# Designing a minibinder against a Bacteroides RHS repeat protein

A tyrosine, with its aromatic ring and hydrogen-bonding hydroxyl, lay amid the strands that formed this binding site. The target was an RHS repeat-associated core domain-containing protein from Bacteroides, possibly a single domain of it, and the binder was a 71-residue minibinder.

Target sequence: MKNGKYLQQHLKYNYTYDDKGNVSQKEVLKWNEITKVFEKQYCLNITYNAQETSIEYTAWDNKTGAYSDSRAKAVYQTTNAGQGFNYLSYEWNKKENNWNLAKEHAILYGDNALMADK

Starting binder: QKYRVIIVDDKKGKGKDGKVIYEIEFNKTQLILFLQLIRPNGDPDDFEISEDGTVVISEDELRRAFKKLLQ

A model of the two together, with the target as the first chain:
Amino acid sequence: MKNGKYLQQHLKYNYTYDDKGNVSQKEVLKWNEITKVFEKQYCLNITYNAQETSIEYTAWDNKTGAYSDSRAKAVYQTTNAGQGFNYLSYEWNKKENNWNLAKEHAILYGDNALMADK
Amino acid sequence: QKYRVIIVDDKKGKGKDGKVIYEIEFNKTQLILFLQLIRPNGDPDDFEISEDGTVVISEDELRRAFKKLLQ
């Protein structure tokens, strides 16, 4: 029995940092036990602002040789002077060429917080 | 595959045994994005995921992670 860890993948991470030393990009690769190489899986691009952080997920597309497959984005916004946050999840809508809001939560620390589930 | 993140009040140091104050259901991509916030340099093995896809995060850890967003 594993010690409660079920995402034990043989992964490799490549990091890029911004001028403040925060991670701005994370590339994830997975070991292929058959071919014995690390294969590109997805890339995360992180943008930090004073009250908001956004993280965009892009999957590797073997046909194009680029991070151009599926796209998703999460946005985290501080609220209530740092006593809470909003979490917003988006998925790319190719038909409309725009982001669709897929999930939204508002969280307030230190009490029975109210959650807005979409 | 669906995953569930529960956020617990761990003021008595009980970790995953604390009182549940939030529950959020995610698909895999949403989970990856959420976990990136909590441990931006982290290995996915840093999170304890149960057989039913549940991840337990303390409110204190969540608060500390979001405090770092204030630059």
């Amino acid at each position: 029995m594993k010690n409660g860890k079920y995402l034990q993948q043989h992964l490799k991470y490549n990091y890029t940092y911004d001028d403040k030393g925060n991670v701005s990009q994370k590339e994830v690769l997975k070991w292929n036990e058959i071919t014995k190489v690390f294969e590109k899986q997805y890339c995360l691009n992180i943008t930090y602002n004073a009250q908001e952080t956004s993280i965009e997920y892009t999957a590797w597309d073997n046909k194009t040789g680029a991070y151009s497959d599926s796209r998703a984005k999460a946005v985290y916004q501080t609220t209530n002077a740092g006593q809470g946050f909003n979490y917003l999840s988006y998925e790319w809508n190719k038909k409309e060429n725009n982001w669709n809001l897929a999930k939204e939560h508002a969280i307030l620390y230190g009490d029975n917080a109210l959650m807005a589930d979409k | 595959q669906k995953y569930r993140v529960i956020i617990v009040d761990d003021k008595k140091g009980k970790g995953k045994d604390g009182k549940v104050i939030y529950e959020i259901e995610f698909n895999k991509t949403q989970l990856i994005l959420f976990l990136q916030l909590i441990r931006p340099n982290g290995d996915p093995d840093d999170f304890e995921i149960s057989e039913d896809g549940t991840v337990v995060i303390s409110e204190d850890e969540l608060r500390r992670a979001f405090k770092k967003l204030l630059q």

Nothing was assayed, and all structures and effects on binding are predictions from a model.

The binder's first helix lay against that tyrosine, target Y76, and its neighbours. Its second strand ran past target K103 and H105, a loop reached target Y13, and its second helix met target F85 and Y109. Each round altered the parent sequence, meaning the best design so far, and changes were carried forward only if the variant outranked it.

## Round 1: L33->N/F34->N/D45->E

In the binder's first helix, L33 rested on target I55, Y57 and A72 to A74, and F34 on target Y76 and Y87. Loop residue D45 hydrogen-bonded to the target's Q8 backbone.

Relative to the parent sequence, this variant was predicted to bind worse. N33 kept only target I55 and A74, N34 hydrogen-bonded to both Y76 and Y87, and E45 moved to target L7. Lost nonpolar surface may explain the result, but the changes could not be separated.

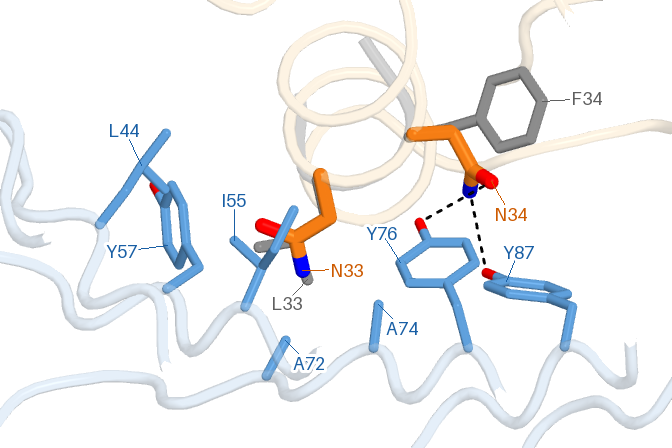
L33->N/F34->N is shown near target I55, Y57, Y76 and Y87, with old side chains gray, new ones orange and target residues blue. The close-ups each come from a single predicted structure, whose polar contacts are dashed; a bond that most other predictions lack is treated as absent in the text.

## Round 2: L62->V

L62, in the binder's second helix, touched target F85 and Y109.

The predicted outcome was no change in affinity. The shorter valine reached F85 alone, suggesting that the Y109 contact was dispensable here.

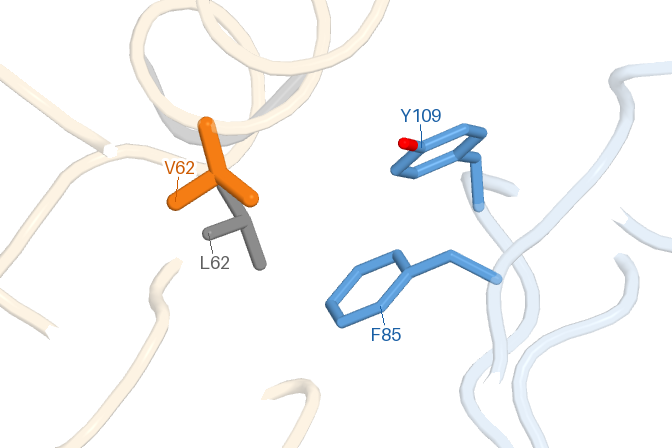
L62->V is shown beside target F85 and Y109.

## Round 3: E48->Q

Binder loop residue E48 had no steady contact with the target.

The change was predicted to do nothing to binding. Glutamine made no lasting contact either, so the charge probably mattered little.

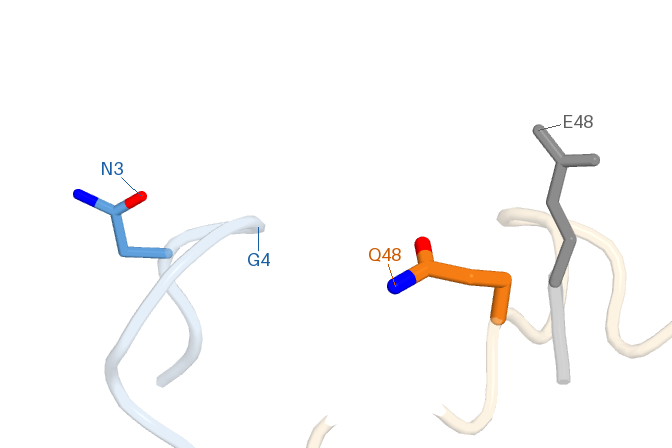
E48->Q is shown with target N3 and G4.

## Round 4: L33->F/L37->F/F66->A

Binder L33 occupied the patch around target I55, L37 touched target Y76, and F66, in the second helix, lay on target Y76 and F85.

The computed verdict was neutral for binding. F33 added target L44, F37 added F85, and A66 left Y76 while touching F85 and Y109. Gains and losses may have cancelled.

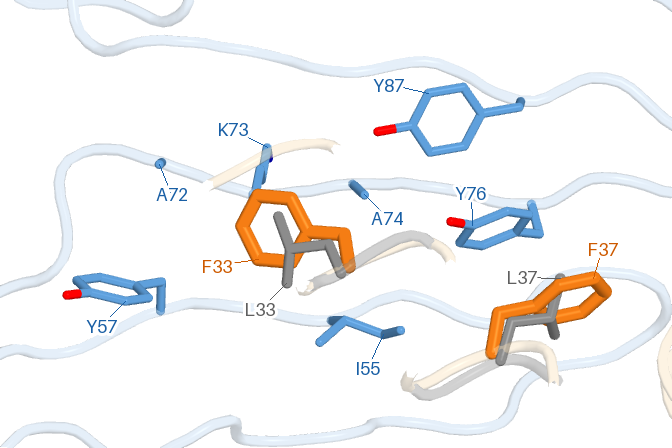
L33->F/L37->F is shown among target I55, Y57, A74, Y76 and Y87.

## Round 5: Y22->F/G42->I/E48->P

Y22, on the binder's second strand, touched target I107, A113 and M115 and hydrogen-bonded to the L108 backbone. The backbone of binder G42 bonded to target K26, while E48 had no steady partner.

With these changes in the binder, predicted affinity held. F22 shifted to target H105, M115 and D117, and neither I42 nor P48 engaged the target. The hydrogen bonds to L108 and K26 appeared expendable.

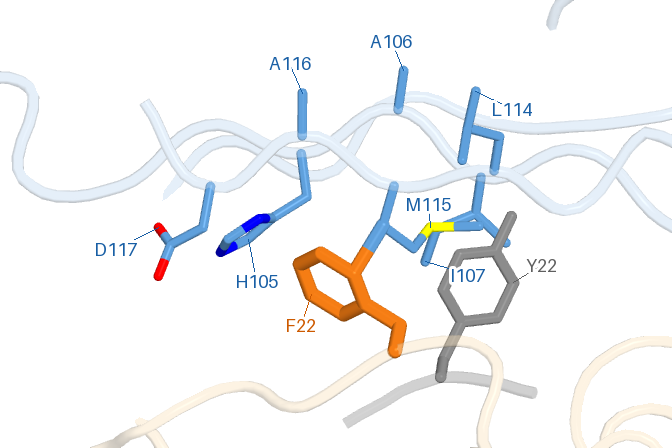
Y22->F is shown near target H105, I107, M115 and D117.

## Round 6: I7->E/F26->W/L37->M

I7, on the binder's first strand, made no lasting target contact. F26, on the second, lay against target Y87 and K103, and L37 touched target Y76.

For this variant, predicted binding deteriorated. E7 only grazed target G110 and M37 kept Y76, but W26 lost its hold on the target. Tryptophan may have been too bulky, although this was only one possible cause, since a charge also entered a binder strand.

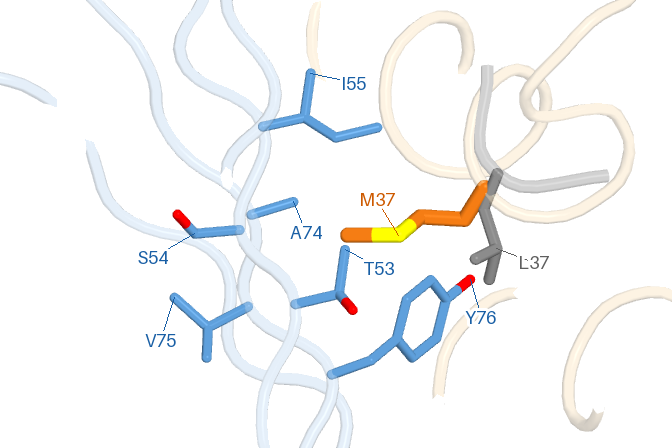
L37->M is shown near target T53, I55, A74 and Y76.

## Round 7: E23->K/P44->L/E51->A

Binder strand residue E23 brushed target M115. In the loops, P44 rested on target Y13 and E51 had no steady partner.

The variant was expected to bind about as well as the parent sequence. K23 grazed target A116, while L44 and A51 made no lasting contact. The proline's contact with Y13 seemed to contribute little.

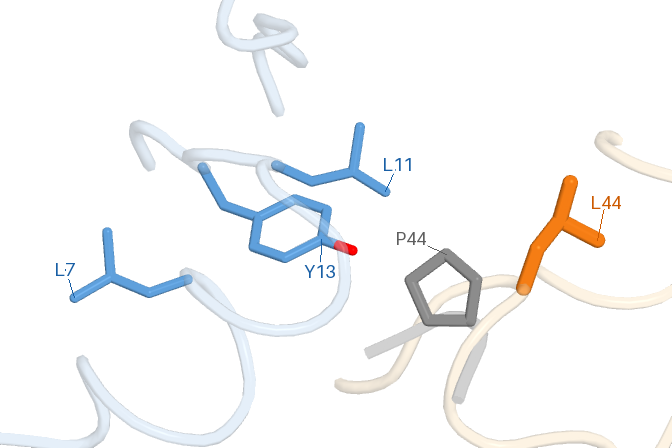
P44->L is shown with target L7, L11 and Y13.

## Round 8: E51->D/L62->E/R63->K

Binder E51 lay clear of the target. In the second helix, L62 touched target F85 and Y109, and R63 touched Y109.

Affinity was predicted to stay level. D51 remained unengaged, K63 kept Y109, and E62 retained both rings while hydrogen-bonding to Y109. This edge of the site was perhaps exposed enough to tolerate a carboxylate.

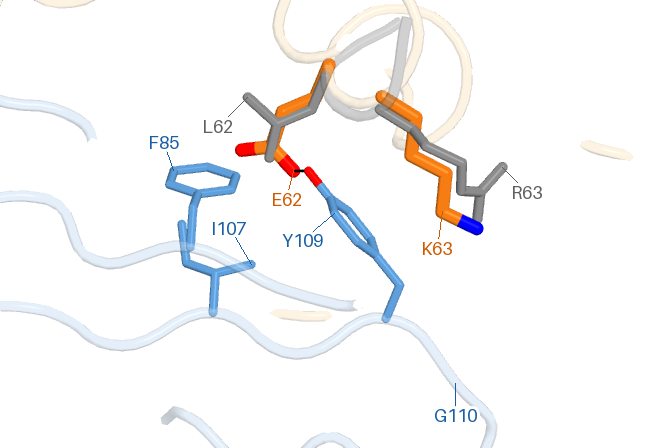
L62->E/R63->K is shown against target F85, I107 and Y109.

## Round 9: D45->N

Binder D45 touched target Q8 and hydrogen-bonded to its backbone.

The prediction was no effect on binding. N45 bonded to the backbones of target L7 and Q8 and touched Y6. A neutral amide of similar size apparently served as well as the acid.

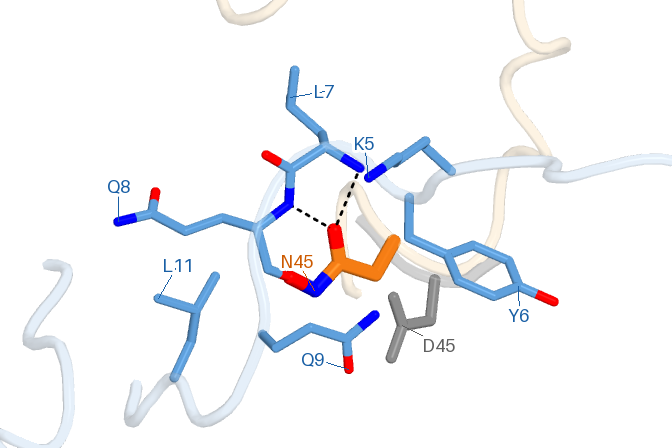
D45->N is shown beside target Y6, L7 and Q8.

## Round 10: F34->P/D45->E/R63->A

Binder F34 lay on target Y76 and Y87, with a backbone hydrogen bond to Y76. D45 met target Q8, and R63 met target Y109.

The computed verdict was strongly destabilizing for binding. No reliable bound arrangement emerged, so new contacts could not be read. Proline lacks an amide hydrogen and probably disrupted the first helix. However, D45->E also appeared in the round 1 loss and could not be cleared.

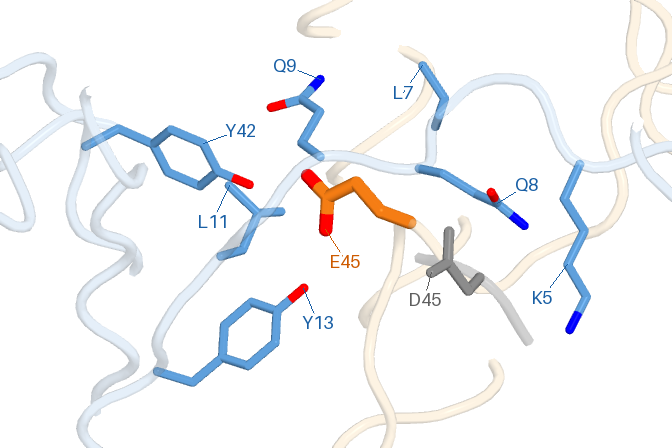
D45->E is shown near target L7, Q8 and Q9, with the variant laid onto the earlier design's pose.

## Round 11: L33->E/E48->D/R63->Y

Binder L33 covered the patch around target I55, E48 had no steady partner, and R63 touched target Y109.

With these substitutions, modelled affinity held. The binder shifted: E33 kept target I55, Y57 and A74, D48 stayed unengaged, and Y63 spread over target Y109, A113, L114 and D117. The new ring may have offset a poorly suited charge at 33, or that position may simply have been tolerant.

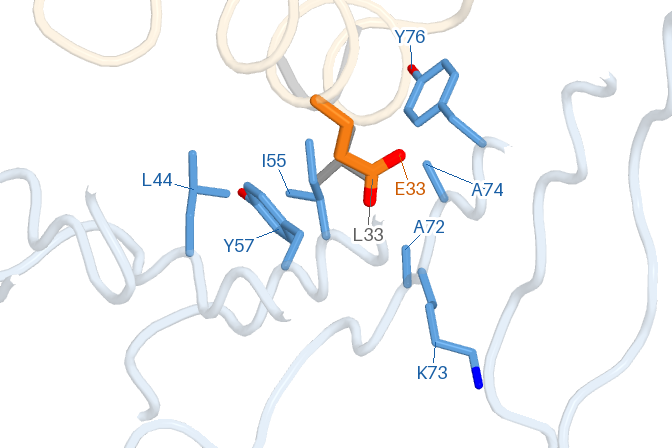
L33->E is shown among target I55, Y57, A74 and Y76.

## Round 12: L70->N

L70, near the binder's C-terminus, rested on target T78.

Predicted binding persisted unchanged. N70 hydrogen-bonded to the same threonine, apparently an even trade of nonpolar contact for polar.

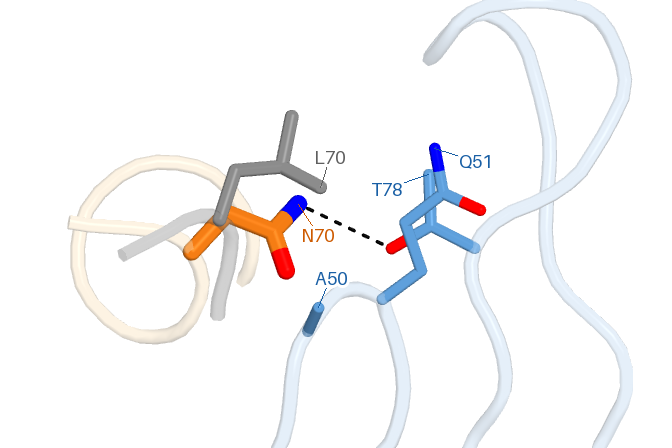
L70->N is shown with target A50, Q51 and T78.

## Round 13: Q36->Y/L37->W/P40->Y

Q36, in the binder's first helix, hydrogen-bonded to target K26 and touched L44 and I55. Binder L37 met target Y76, and loop residue P40 brushed target Y15 and K26.

Relative to the parent sequence, the variant was predicted to bind about the same. Y36 lay on target I46 and I55, W37 reached I46, T53, I55 and Y76, and Y40 found no steady partner. Neither Y36 nor binder G42 now bonded to K26, which may have offset the added packing.

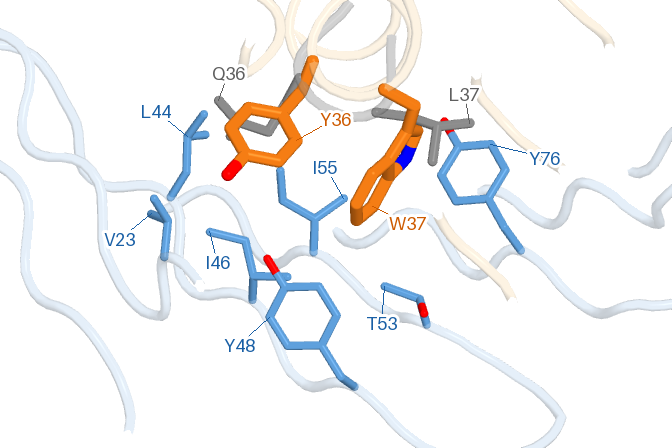
Q36->Y/L37->W is shown near target I46, T53, I55 and Y76.

## Round 14: L33->F/Q36->F/P44->I

Binder L33 sat on the patch around target I55, Q36 spanned target K26, L44 and I55, and P44 touched target Y13.

The predicted outcome was a gain of affinity, and this variant became the parent sequence. F33 added target L44, while F36 covered V23, K26, L44, I46 and I55. Binder I44 touched target L11 and made a backbone hydrogen bond to Y13, and binder N41 engaged target Y15 and Y17, although F34 lost its packing on Y76 and Y87.

The two rings, a helical turn apart, plausibly filled one continuous nonpolar surface. No single change could be credited.

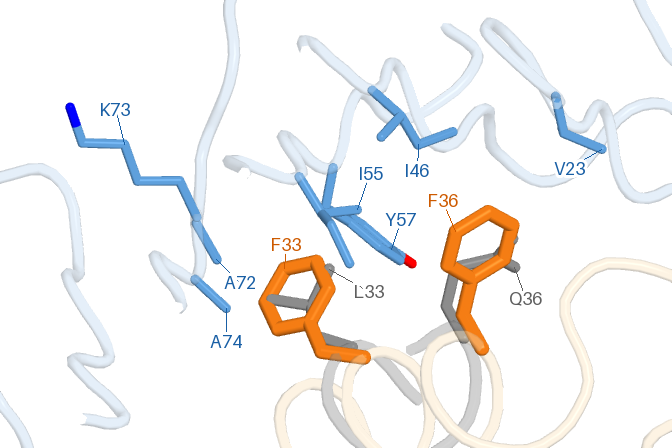
L33->F/Q36->F is shown against target V23, I46, I55, Y57 and A74.

## Round 15: I24->F/F26->V/D43->N

On the binder's second strand, I24 touched target H105, and F26 touched Y87 and K103. Loop residue D43 lay on target Y13 and hydrogen-bonded to it.

These changes were predicted to reduce binding. F24 added target M115, but V26 lost both partners and N43 lost the hydrogen bond. Together with round 6, this suggested that phenylalanine fitted position 26 better than a larger or smaller residue, though neither round isolated it.

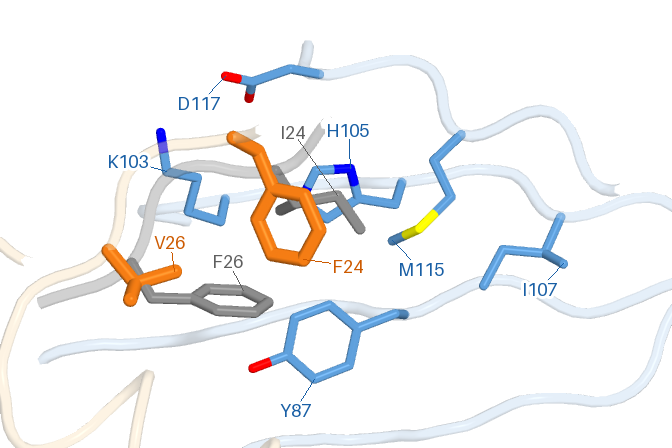
I24->F/F26->V is shown near target Y87, K103, H105 and M115.

## Round 16: L37->F

Binder L37 still touched only target Y76.

The computed verdict was stabilizing for binding, and the change entered the parent sequence. F37 reached both Y76 and F85 of the target, probably forming a favorable aromatic cluster. Farther away, binder I49 gained a backbone hydrogen bond with target L7. The same change had accompanied a neutral result in round 4, so its value seemed to depend on its neighbours.

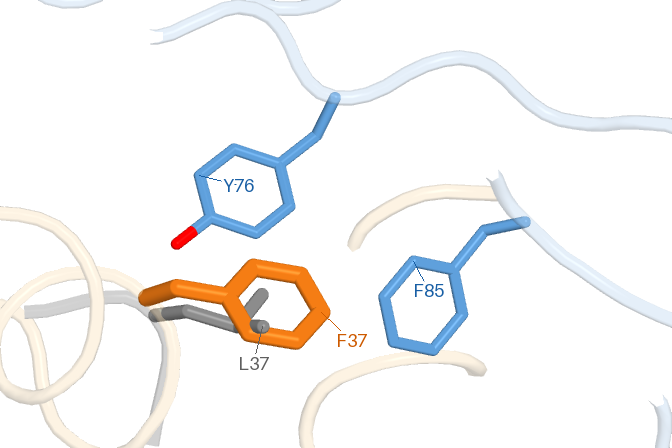
L37->F is shown beside target Y76 and F85.

## Round 17: F36->N/E48->P/F66->V

Binder F36 covered target V23, K26, L44, I46 and I55. E48 now touched target Y6, and F66 lay along target Q83 to F85 and Y109.

With these changes, predicted affinity fell. N36 hydrogen-bonded to K26 but kept only L44 of the nonpolar patch. P48 merely grazed target K5 and Y6, and V66 retained F85 and Y109. Uncovering the patch was a likely cause, though not an isolated one.

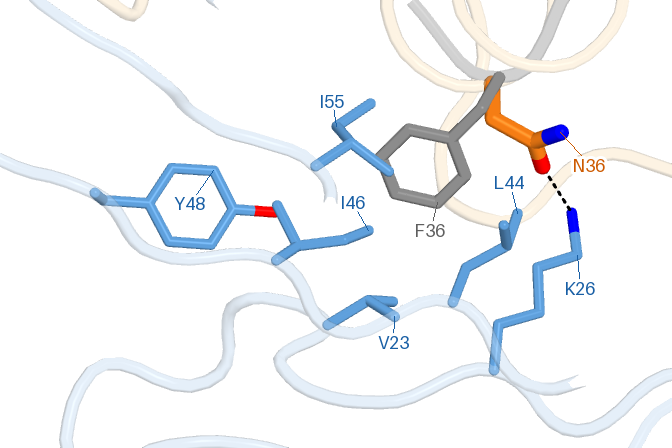
F36->N is shown among target V23, K26, L44, I46 and I55.

## Round 18: E48->N/E59->M/F66->A

Binder E48 touched target Y6. In the second helix, E59 had no steady partner, and F66 lay along target Q83 to F85 and Y109.

For this variant, predicted binding improved, and all three changes were kept. N48 retained Y6, M59 settled on Y109, and A66 still touched F85 and Y109. Binder F34 and L69 gained backbone hydrogen bonds to target Y76 and T53, respectively. Methionine may have suited the tyrosine ring, and alanine may have let the helix settle closer, but their contributions were not separated.

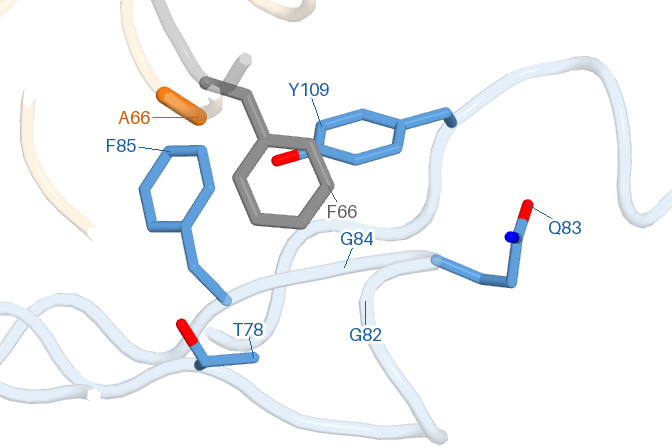
F66->A is shown near target Q83, G84, F85 and Y109.

## What the target wants from a binder

The round 18 design was the best overall, with a confidently modelled interface and far better predicted binding than the start. It carried L33->F/Q36->F/L37->F/P44->I/E48->N/E59->M/F66->A.

Final binder: QKYRVIIVDDKKGKGKDGKVIYEIEFNKTQLIFFLFFIRPNGDIDDFNISEDGTVVISMDELRRAAKKLLQ

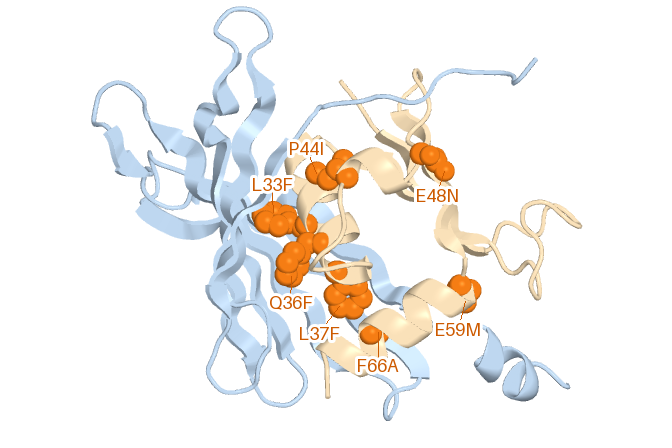
The final complex is shown with the target pale blue, the binder pale orange and the side chains that differ from the start as orange spheres.

The predictions favored phenylalanines along the binder's first helix: at 33 and 36 over the nonpolar surface around target L44 and I55, and at 37 against target Y76 and F85. Only the last was predicted to help on its own, and a variant with tyrosine at 36 and tryptophan at 37 brought no computed gain. The predictions also favored keeping binder F26 against target Y87 and K103, and F34 beside target Y76.

In the binder's loop, the preferred design placed isoleucine at 44 against target L11, with short polar residues at 41, 43 and 45 supplying hydrogen bonds. In the second helix, it paired methionine at 59 with alanine at 66 near target Y109. Binder positions 48, 62 and 70 tolerated varied chemistry.

The predictions argued against proline or asparagine at 34, asparagine at 36, tryptophan or valine at 26, and glutamate at 45, although each was tested only alongside other changes. Overall, they favored well-fitted rings over the target's nonpolar strands, with polar side chains kept toward the edges.